The target is a DUF1488 domain-containing protein from Pararobbsia alpina, possibly a single domain of the full protein. Its site is a stretch of helix and loop offering exposed aromatic and charged side chains.

Target sequence: MNIKLSTEPTLSGDGQFLEFVTEVNGREVRCALAREALETWFWVPPDAALSRLTRAYLDGSKRIAVVLERRIVKQAAEPVVLRAEHFSG

Starting binder, 68 residues: MSEEEREKEADLRALARYIRRYYETGGRGPQYSPENYREAVEYFRSRYGDEVLEFVAEAEAEARAELA

Computed backbone of the complex, before any changes:
């Protein structure tokens, strides 16, 4: 599966998700990465601004892509949601 | 204080809390494995330089003392 993560994620209206788009085998898929996953697995401090969340997302993109690949197989509906529990293996 | 300085202080505070939790859990659990601990330290060292290693040593000493 060939996954390409967007470089310009946005923050959800409630601030609890980093929203982004991925291209999976030529198809666009809307995704959401929980702030808590970034805090738990990517050492983001609480209440971090979009710029810091974006840095963690970009720095962790390989790991995020691996987890996303697994989630896309299991979740039919968009957005495909990544939570902290999905990173534990 | 600049935004960059605030971000660094927040990051180092988060790292200190992570180190404390690592010692409290005995290096057990998925996010507190020795491997993930090394990755955390290297992530911040690559961002903020080798001064992070001194910060880590100090935080580790503090964590051990609190659990003694």
């Amino acid at each position: 599966m060939n996954i390409k993560l967007s470089t310009e994620p946005t923050l959800s209206g409630d601030g609890q998700f980093l929203e982004f788009v991925t291209e999976v085998n030529g198809r666009e898929v809307r995704c959401a990465l929980a702030r808590e996953a970034l805090e738990t697995w990517f050492w983001v401090p609480p209440d971090a601004a979009l710029s810091r969340l974006t840095r963690a997302y970009l720095d962790g993109s390989k790991r995020i892509a691996v987890v996303l690949e697994r989630r896309i197989v299991k979740q039919a509906a968009e957005p495909v949601v990544l939570r902290a529990e999905h990173f534990s293996g | 204080m600049s935004e960059e300085e605030r971000e660094k202080e927040a990051d180092l505070r988060a790292l200190a809390r992570y180190i404390r939790r690592y010692y409290e859990t005995g290096g057990r659990g998925p996010q507190y494995s020795p491997e993930n601990y090394r990755e955390a330290v290297e992530y911040f060292r690559s961002r903020y330089g080798d001064e992070v290693l001194e910060f880590v040593a100090e935080a580790e000493a503090e964590a051990r003392a609190e659990l003694a």

The site comprises helical T40, W41, R52, R55, A56, D59 and R63, with loop residues W43, V44 and P45. All structures and binding effects here are computed, and none has been tested experimentally. Each mutant is built on and compared with the current lead, initially the starting binder.

In the complex, E7D+D11E+Y48Q is predicted to reduce affinity greatly. In the binder's first helix, E7 forms a salt bridge with target R55, and D11 with both R52 and R55; Y48, in the second helix, only grazes R55. The mutant has no reliable placement. Both acids keep their charge, so side-chain reach may matter.

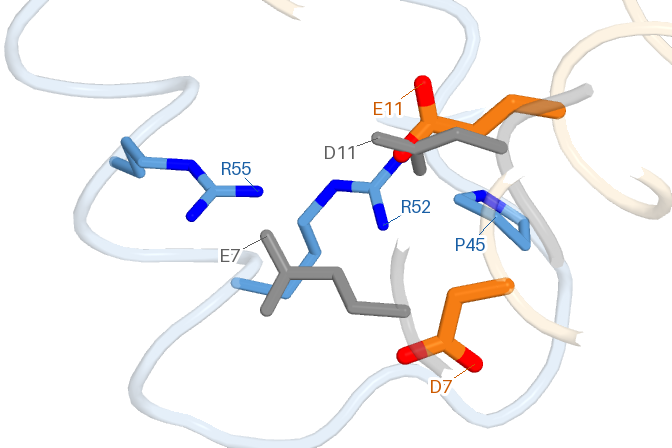
D11E and E7D near target P45, R52 and R55, with old side chains gray, new ones orange and target residues blue. Throughout, dashed lines are the polar contacts of just the one model drawn; the discussion ignores those that don't recur across predictions.

With Y18F+P30E+A40P, predicted binding weakens. Binder F18 and P40 still touch target W43, but loop residue E30 gives up proline's contact with W41 and gains a hydrogen bond to the target's G89 backbone. That may be a poor trade, and proline could also strain the second helix.

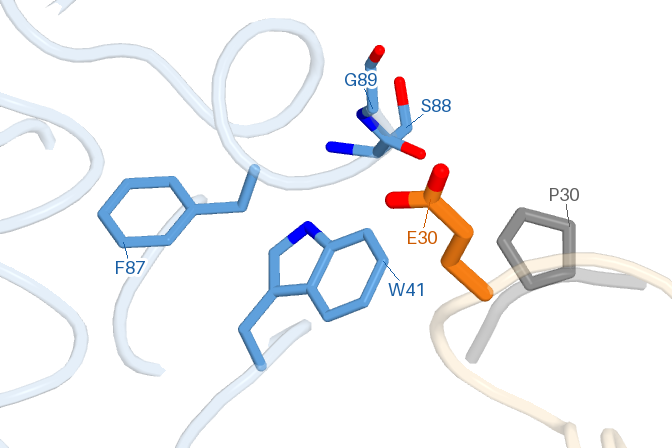
P30E with target W41, F87, S88 and G89.

The E7R+A10V+R47W mutant's computed affinity decreases sharply, and its position on the target is uncertain. Binder R7 replaces a salt-bridging acid with a charge that target R52 and R55 should repel. The mutations also add bulk where A10 meets target P45 and R47 lies against R55.

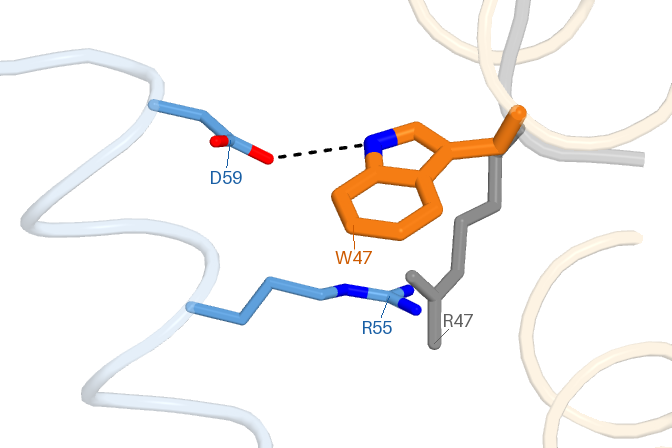
R47W with target R55 and D59.

The affinity of A14S+E39R+A40V is expected to sink far below the current lead's. Binder A14 rests on target P45, while E39 and A40 border W43. No dependable complex emerges, but polar serine may suit the proline surface poorly, and branched valine may crowd the indole ring.

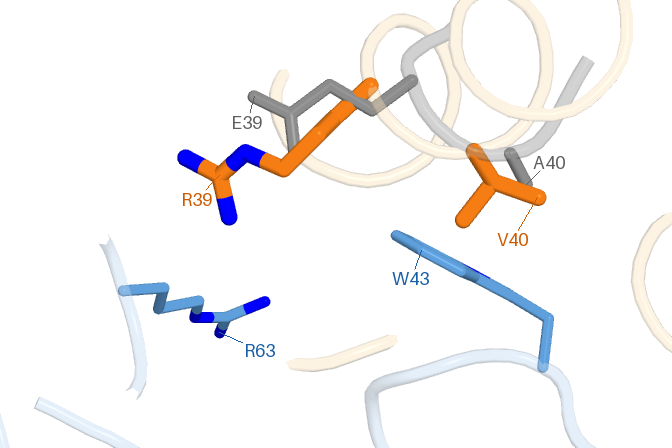
E39R and A40V with target W43 and R63.

If E7R+Q31R+A40P is introduced, the predicted verdict is severe impairment. The binding geometry is unresolved. Besides reversing the charge facing target R55, the mutations alter the binder's contacts with both tryptophans: Q31 with W41 and A40 with W43.

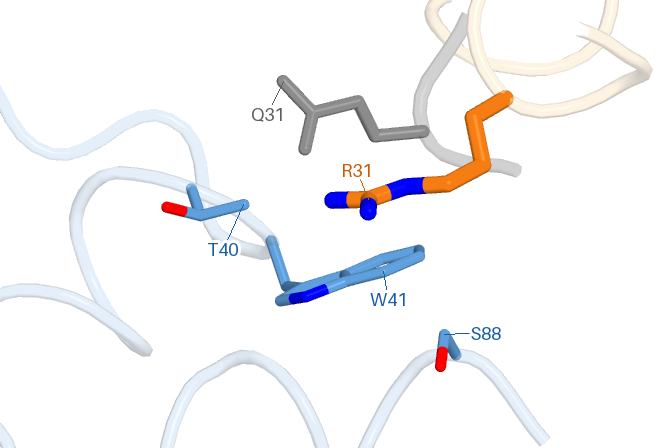
Q31R, laid onto the earlier pose, with target T40, W41 and S88.

N36M+A57R+L67V is modelled as an affinity-enhancing change. In the binder's second helix, N36 only brushes target W43 and R63, whereas M36 settles against both. Flexible, nonpolar methionine suits an indole face and an arginine's hydrocarbon stem. It is the likeliest contributor, since positions 57 and 67 in the third helix make no lasting target contact, though it is not tested alone. All three mutations enter the current lead.

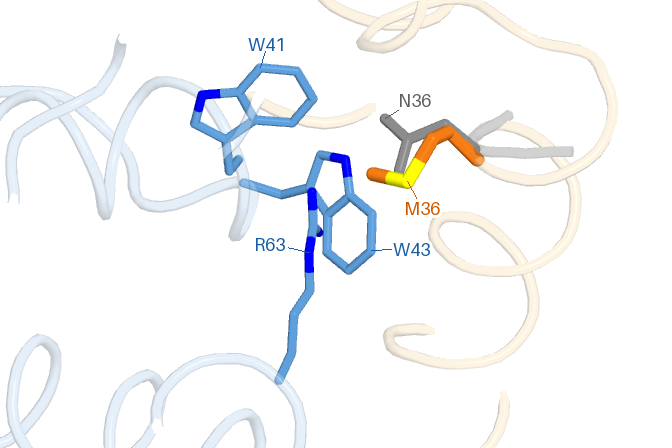
N36M with target W41, W43 and R63.

With Y18F+Q31E+Y43S, computed binding weakens greatly, leaving no trustworthy arrangement. Binder Y43 lies against target W43 and hydrogen-bonds to D59; serine keeps a hydroxyl but lacks the ring and the reach. E31 also lacks the side-chain amide with which Q31 can donate a hydrogen bond to the target's T40 backbone.

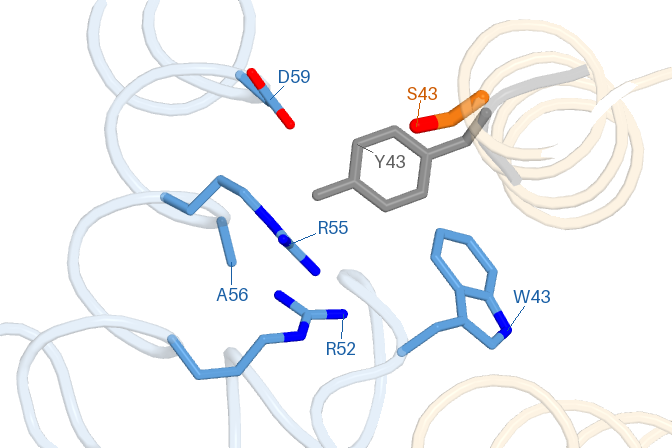
Y43S with target W43, R52, R55, A56 and D59.

The E7Y+D11T+Y43A mutant's predicted affinity drops steeply. It removes both acids facing target R52 and R55, along with the tyrosine spanning W43 and D59. The binder finds no clear placement, plausibly because charge pairing and aromatic packing go together.

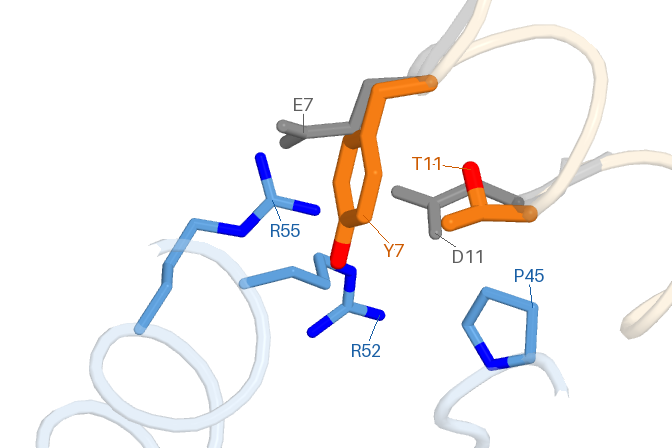
E7Y and D11T, laid onto the earlier pose, with target P45, R52 and R55.

The affinity of A14V+Y18F+Q31P is expected to rise above the current lead's. In the first helix, V14 keeps alanine's contact with target P45 and also reaches W43, which F18 still touches. Loop residue P31 loses the hydrogen bond to target T40 but stays against T40 and W41. Elsewhere, binder M36 gains contact with W41, and binder E39 forms a salt bridge with target R63. Fuller nonpolar coverage of the tryptophans may explain the gain, and all three mutations are carried forward.

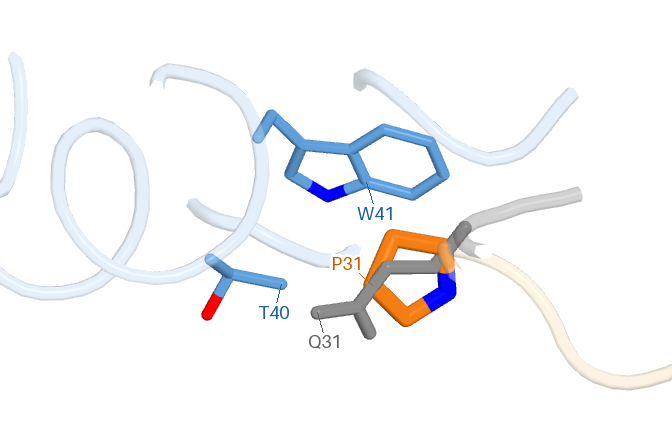
Q31P with target T40 and W41.

If E9A+R17E+Y22G is introduced, the computed result is marked impairment. None of these first-helix positions steadily touches the target, before or after, yet binder E39 loses its bridge to R63. Glycine may loosen the helix, but direct contacts offer no explanation.

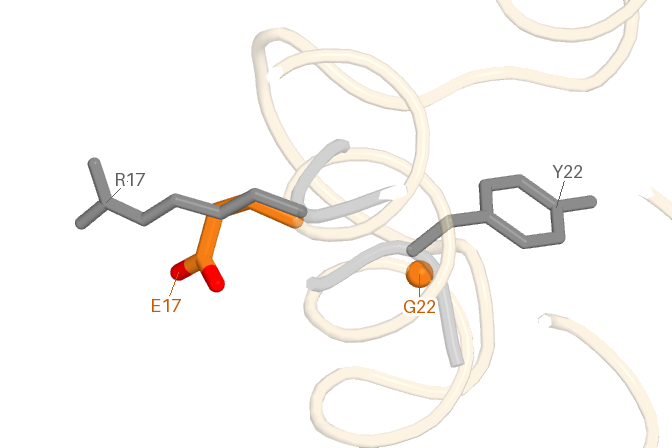
R17E and Y22G, with no target residue close enough to draw.

E7F+M36G is predicted to be strongly affinity-reducing. Binder F7 merely skims target S51, abandoning R52 and the salt bridge to R55. G36 has no side chain to cover W41 and W43, and the bridge to R63 also disappears. Losses in both regions probably contribute.

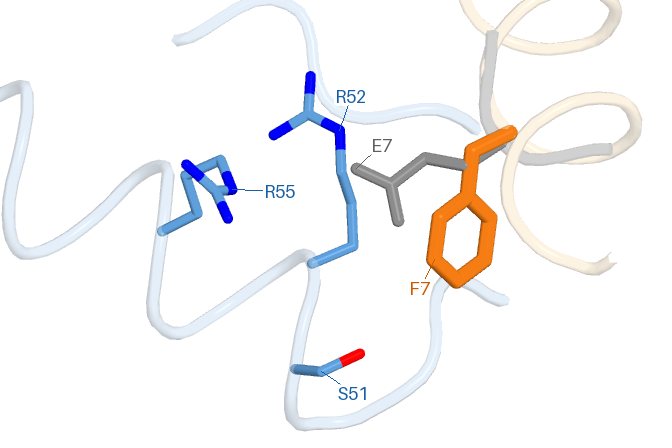
E7F with target S51, R52 and R55.

With E7D+P31R+R47E, modelled binding weakens. Binder E47 turns a like-charge pairing with target R55 into a salt bridge, but sits near acidic D59. R31 stays against T40 and W41, the shorter D7 loses steady contact, and the R63 bridge goes. The new charge pair apparently cannot cover these costs.

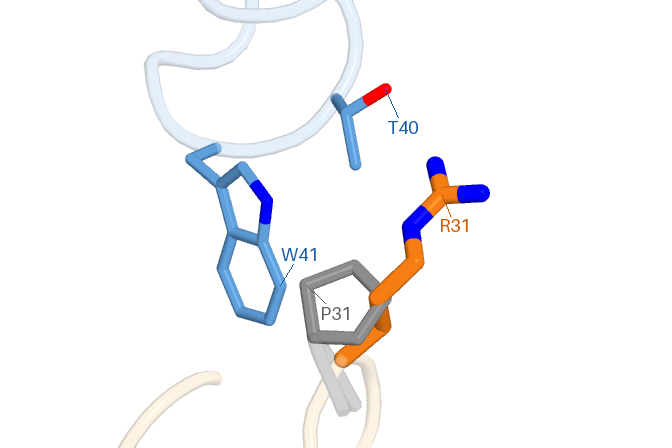
P31R with target T40 and W41.

The R17E+Y37I mutant's computed affinity decreases. Neither binder position has a persistent target contact in either form, although the bridge from binder E39 to R63 is lost. Replacing tyrosine in the second helix might disturb the binder's own packing.

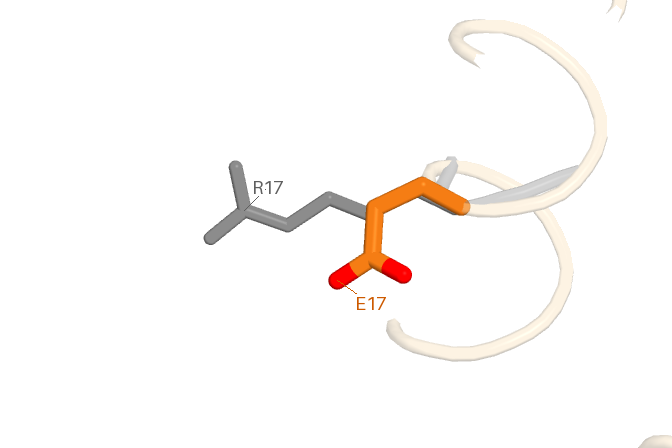
R17E, with no target residue close enough to draw.

The affinity of A40Y+R47F is predicted to fall far below the current lead's. Aromatic rings replace the small alanine beside target W43 and the flexible arginine along R55. No credible pose results; position 40 may simply lack room for a ring.

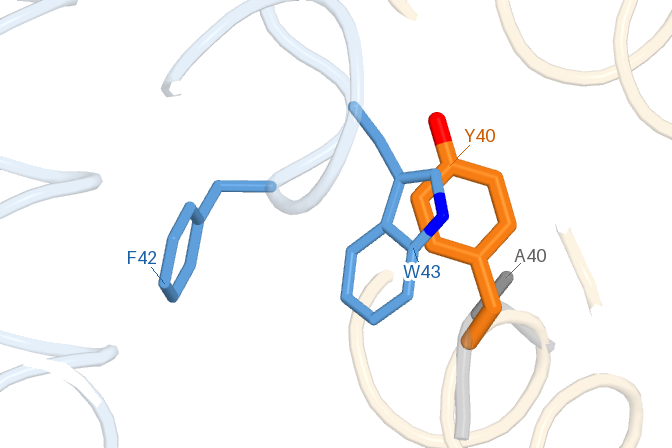
A40Y, laid onto the earlier pose, with target F42 and W43.

If E7K+P31G+E39D is introduced, the expected verdict is heavy impairment. Lysine brings positive charge toward target R55, glycine removes the ring beside T40 and W41, and aspartate shortens the binder acid that reaches R63. With the complex poorly defined, these possible costs cannot be separated.

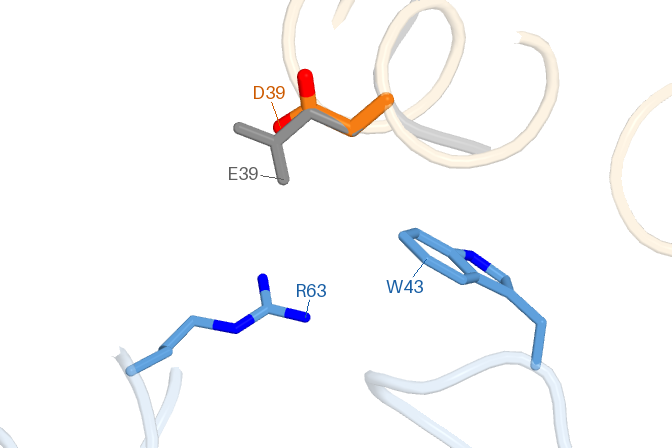
E39D, laid onto the earlier pose, with target W43 and R63.

R17E+G29T is computed to enhance affinity, and both mutations join the current lead. Neither first-helix position 17 nor loop position 29 holds a target contact, so the interface does not explain the gain. Threonine might restrain the loop leading into P30 and P31. R17E also occurs in mutants that fare worse, so its own effect remains unclear.

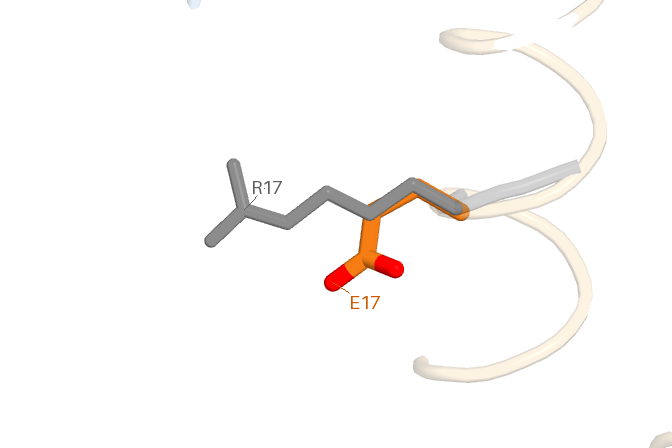
R17E, with no target residue near enough to be shown.

With A10Y+D11S, predicted binding weakens greatly. Binder Y10 still meets target P45, but S11 loses the salt bridges to R52 and R55, and binder E7 slips off R52. A neutral hydroxyl seems a poor substitute for the carboxylate, though the bulky tyrosine may share responsibility.

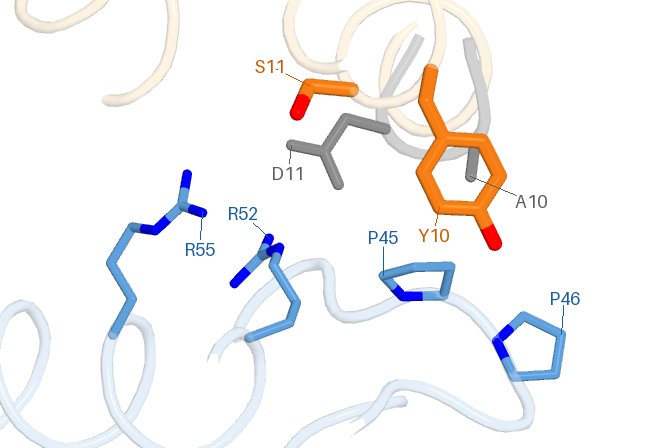
A10Y and D11S with target P45, P46, R52 and R55.

The P31R+A40P mutant's modelled affinity decreases steeply. Binder R31 hydrogen-bonds to the backbone of target E39 and T40 but leaves W41, as does P30. P40 stays on target W43, while binder F18 and M36 lose it. The added hydrogen bonds apparently do not repay the uncovered tryptophans.

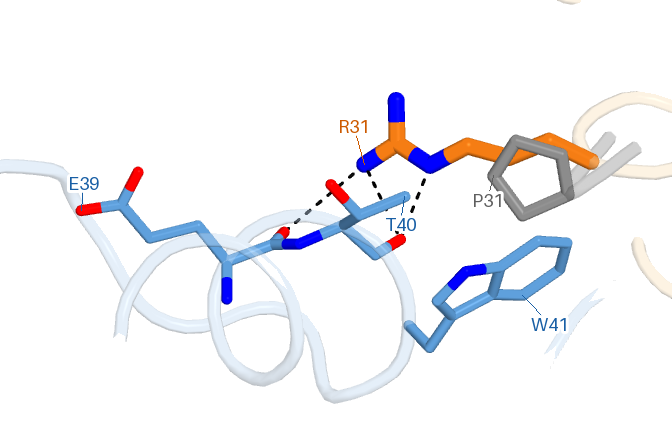
P31R with target E39, T40 and W41.

The affinity of P30F+A40V+R47A is expected to sink far below the current lead's. Binder V40 keeps contact with target W43, but F30 leaves W41 and A47 leaves R55. P31 also loses T40 and W41, and M36 loses W41. This suggests that the loop's shape matters more than the size of its nonpolar side chains.

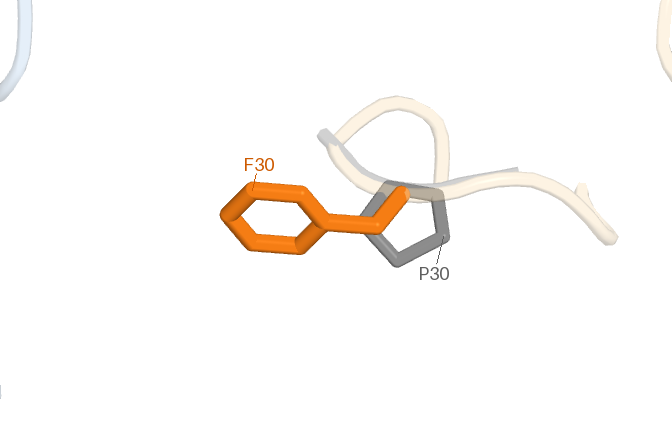
P30F, with the old binder laid onto the new pose and no target residue close enough to draw.

The best design overall carries A14V+R17E+Y18F+G29T+Q31P+N36M+A57R+L67V. It has a confidently modelled interface and is predicted to bind far better than the starting binder.

Final sequence: MSEEEREKEADLRVLAEFIRRYYETGGRTPPYSPEMYREAVEYFRSRYGDEVLEFVREAEAEARAEVA

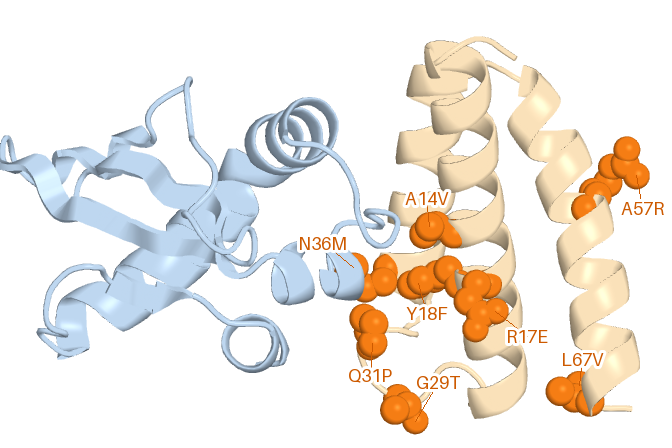
The final complex, with the target pale blue, the binder pale orange and side chains that differ from the start as orange spheres.

The predictions favor close nonpolar coverage of the target's tryptophans, flanked by acids that reach its arginines. Target W43 is surrounded by binder V14, F18, M36, E39, A40, Y43 and F44. Target W41 takes the loop prolines P30 and P31 together with flexible M36, while P45 takes compact A10 and V14. Binder E7 and D11 supply negative charge to R52 and R55, E39 pairs with R63, and Y43 offers both a ring to W43 and a hydroxyl to D59.

Because the mutations come in groups, the cautions are inferences. The models argue against removing, reversing or resizing those acids, placing proline or larger residues at binder position 40, shrinking M36 or Y43, and replacing the loop prolines. No mutant that replaces binder R47 improves, despite its like charge beside target R55. Positions away from the interface also deserve care, since changes there move predicted binding in both directions.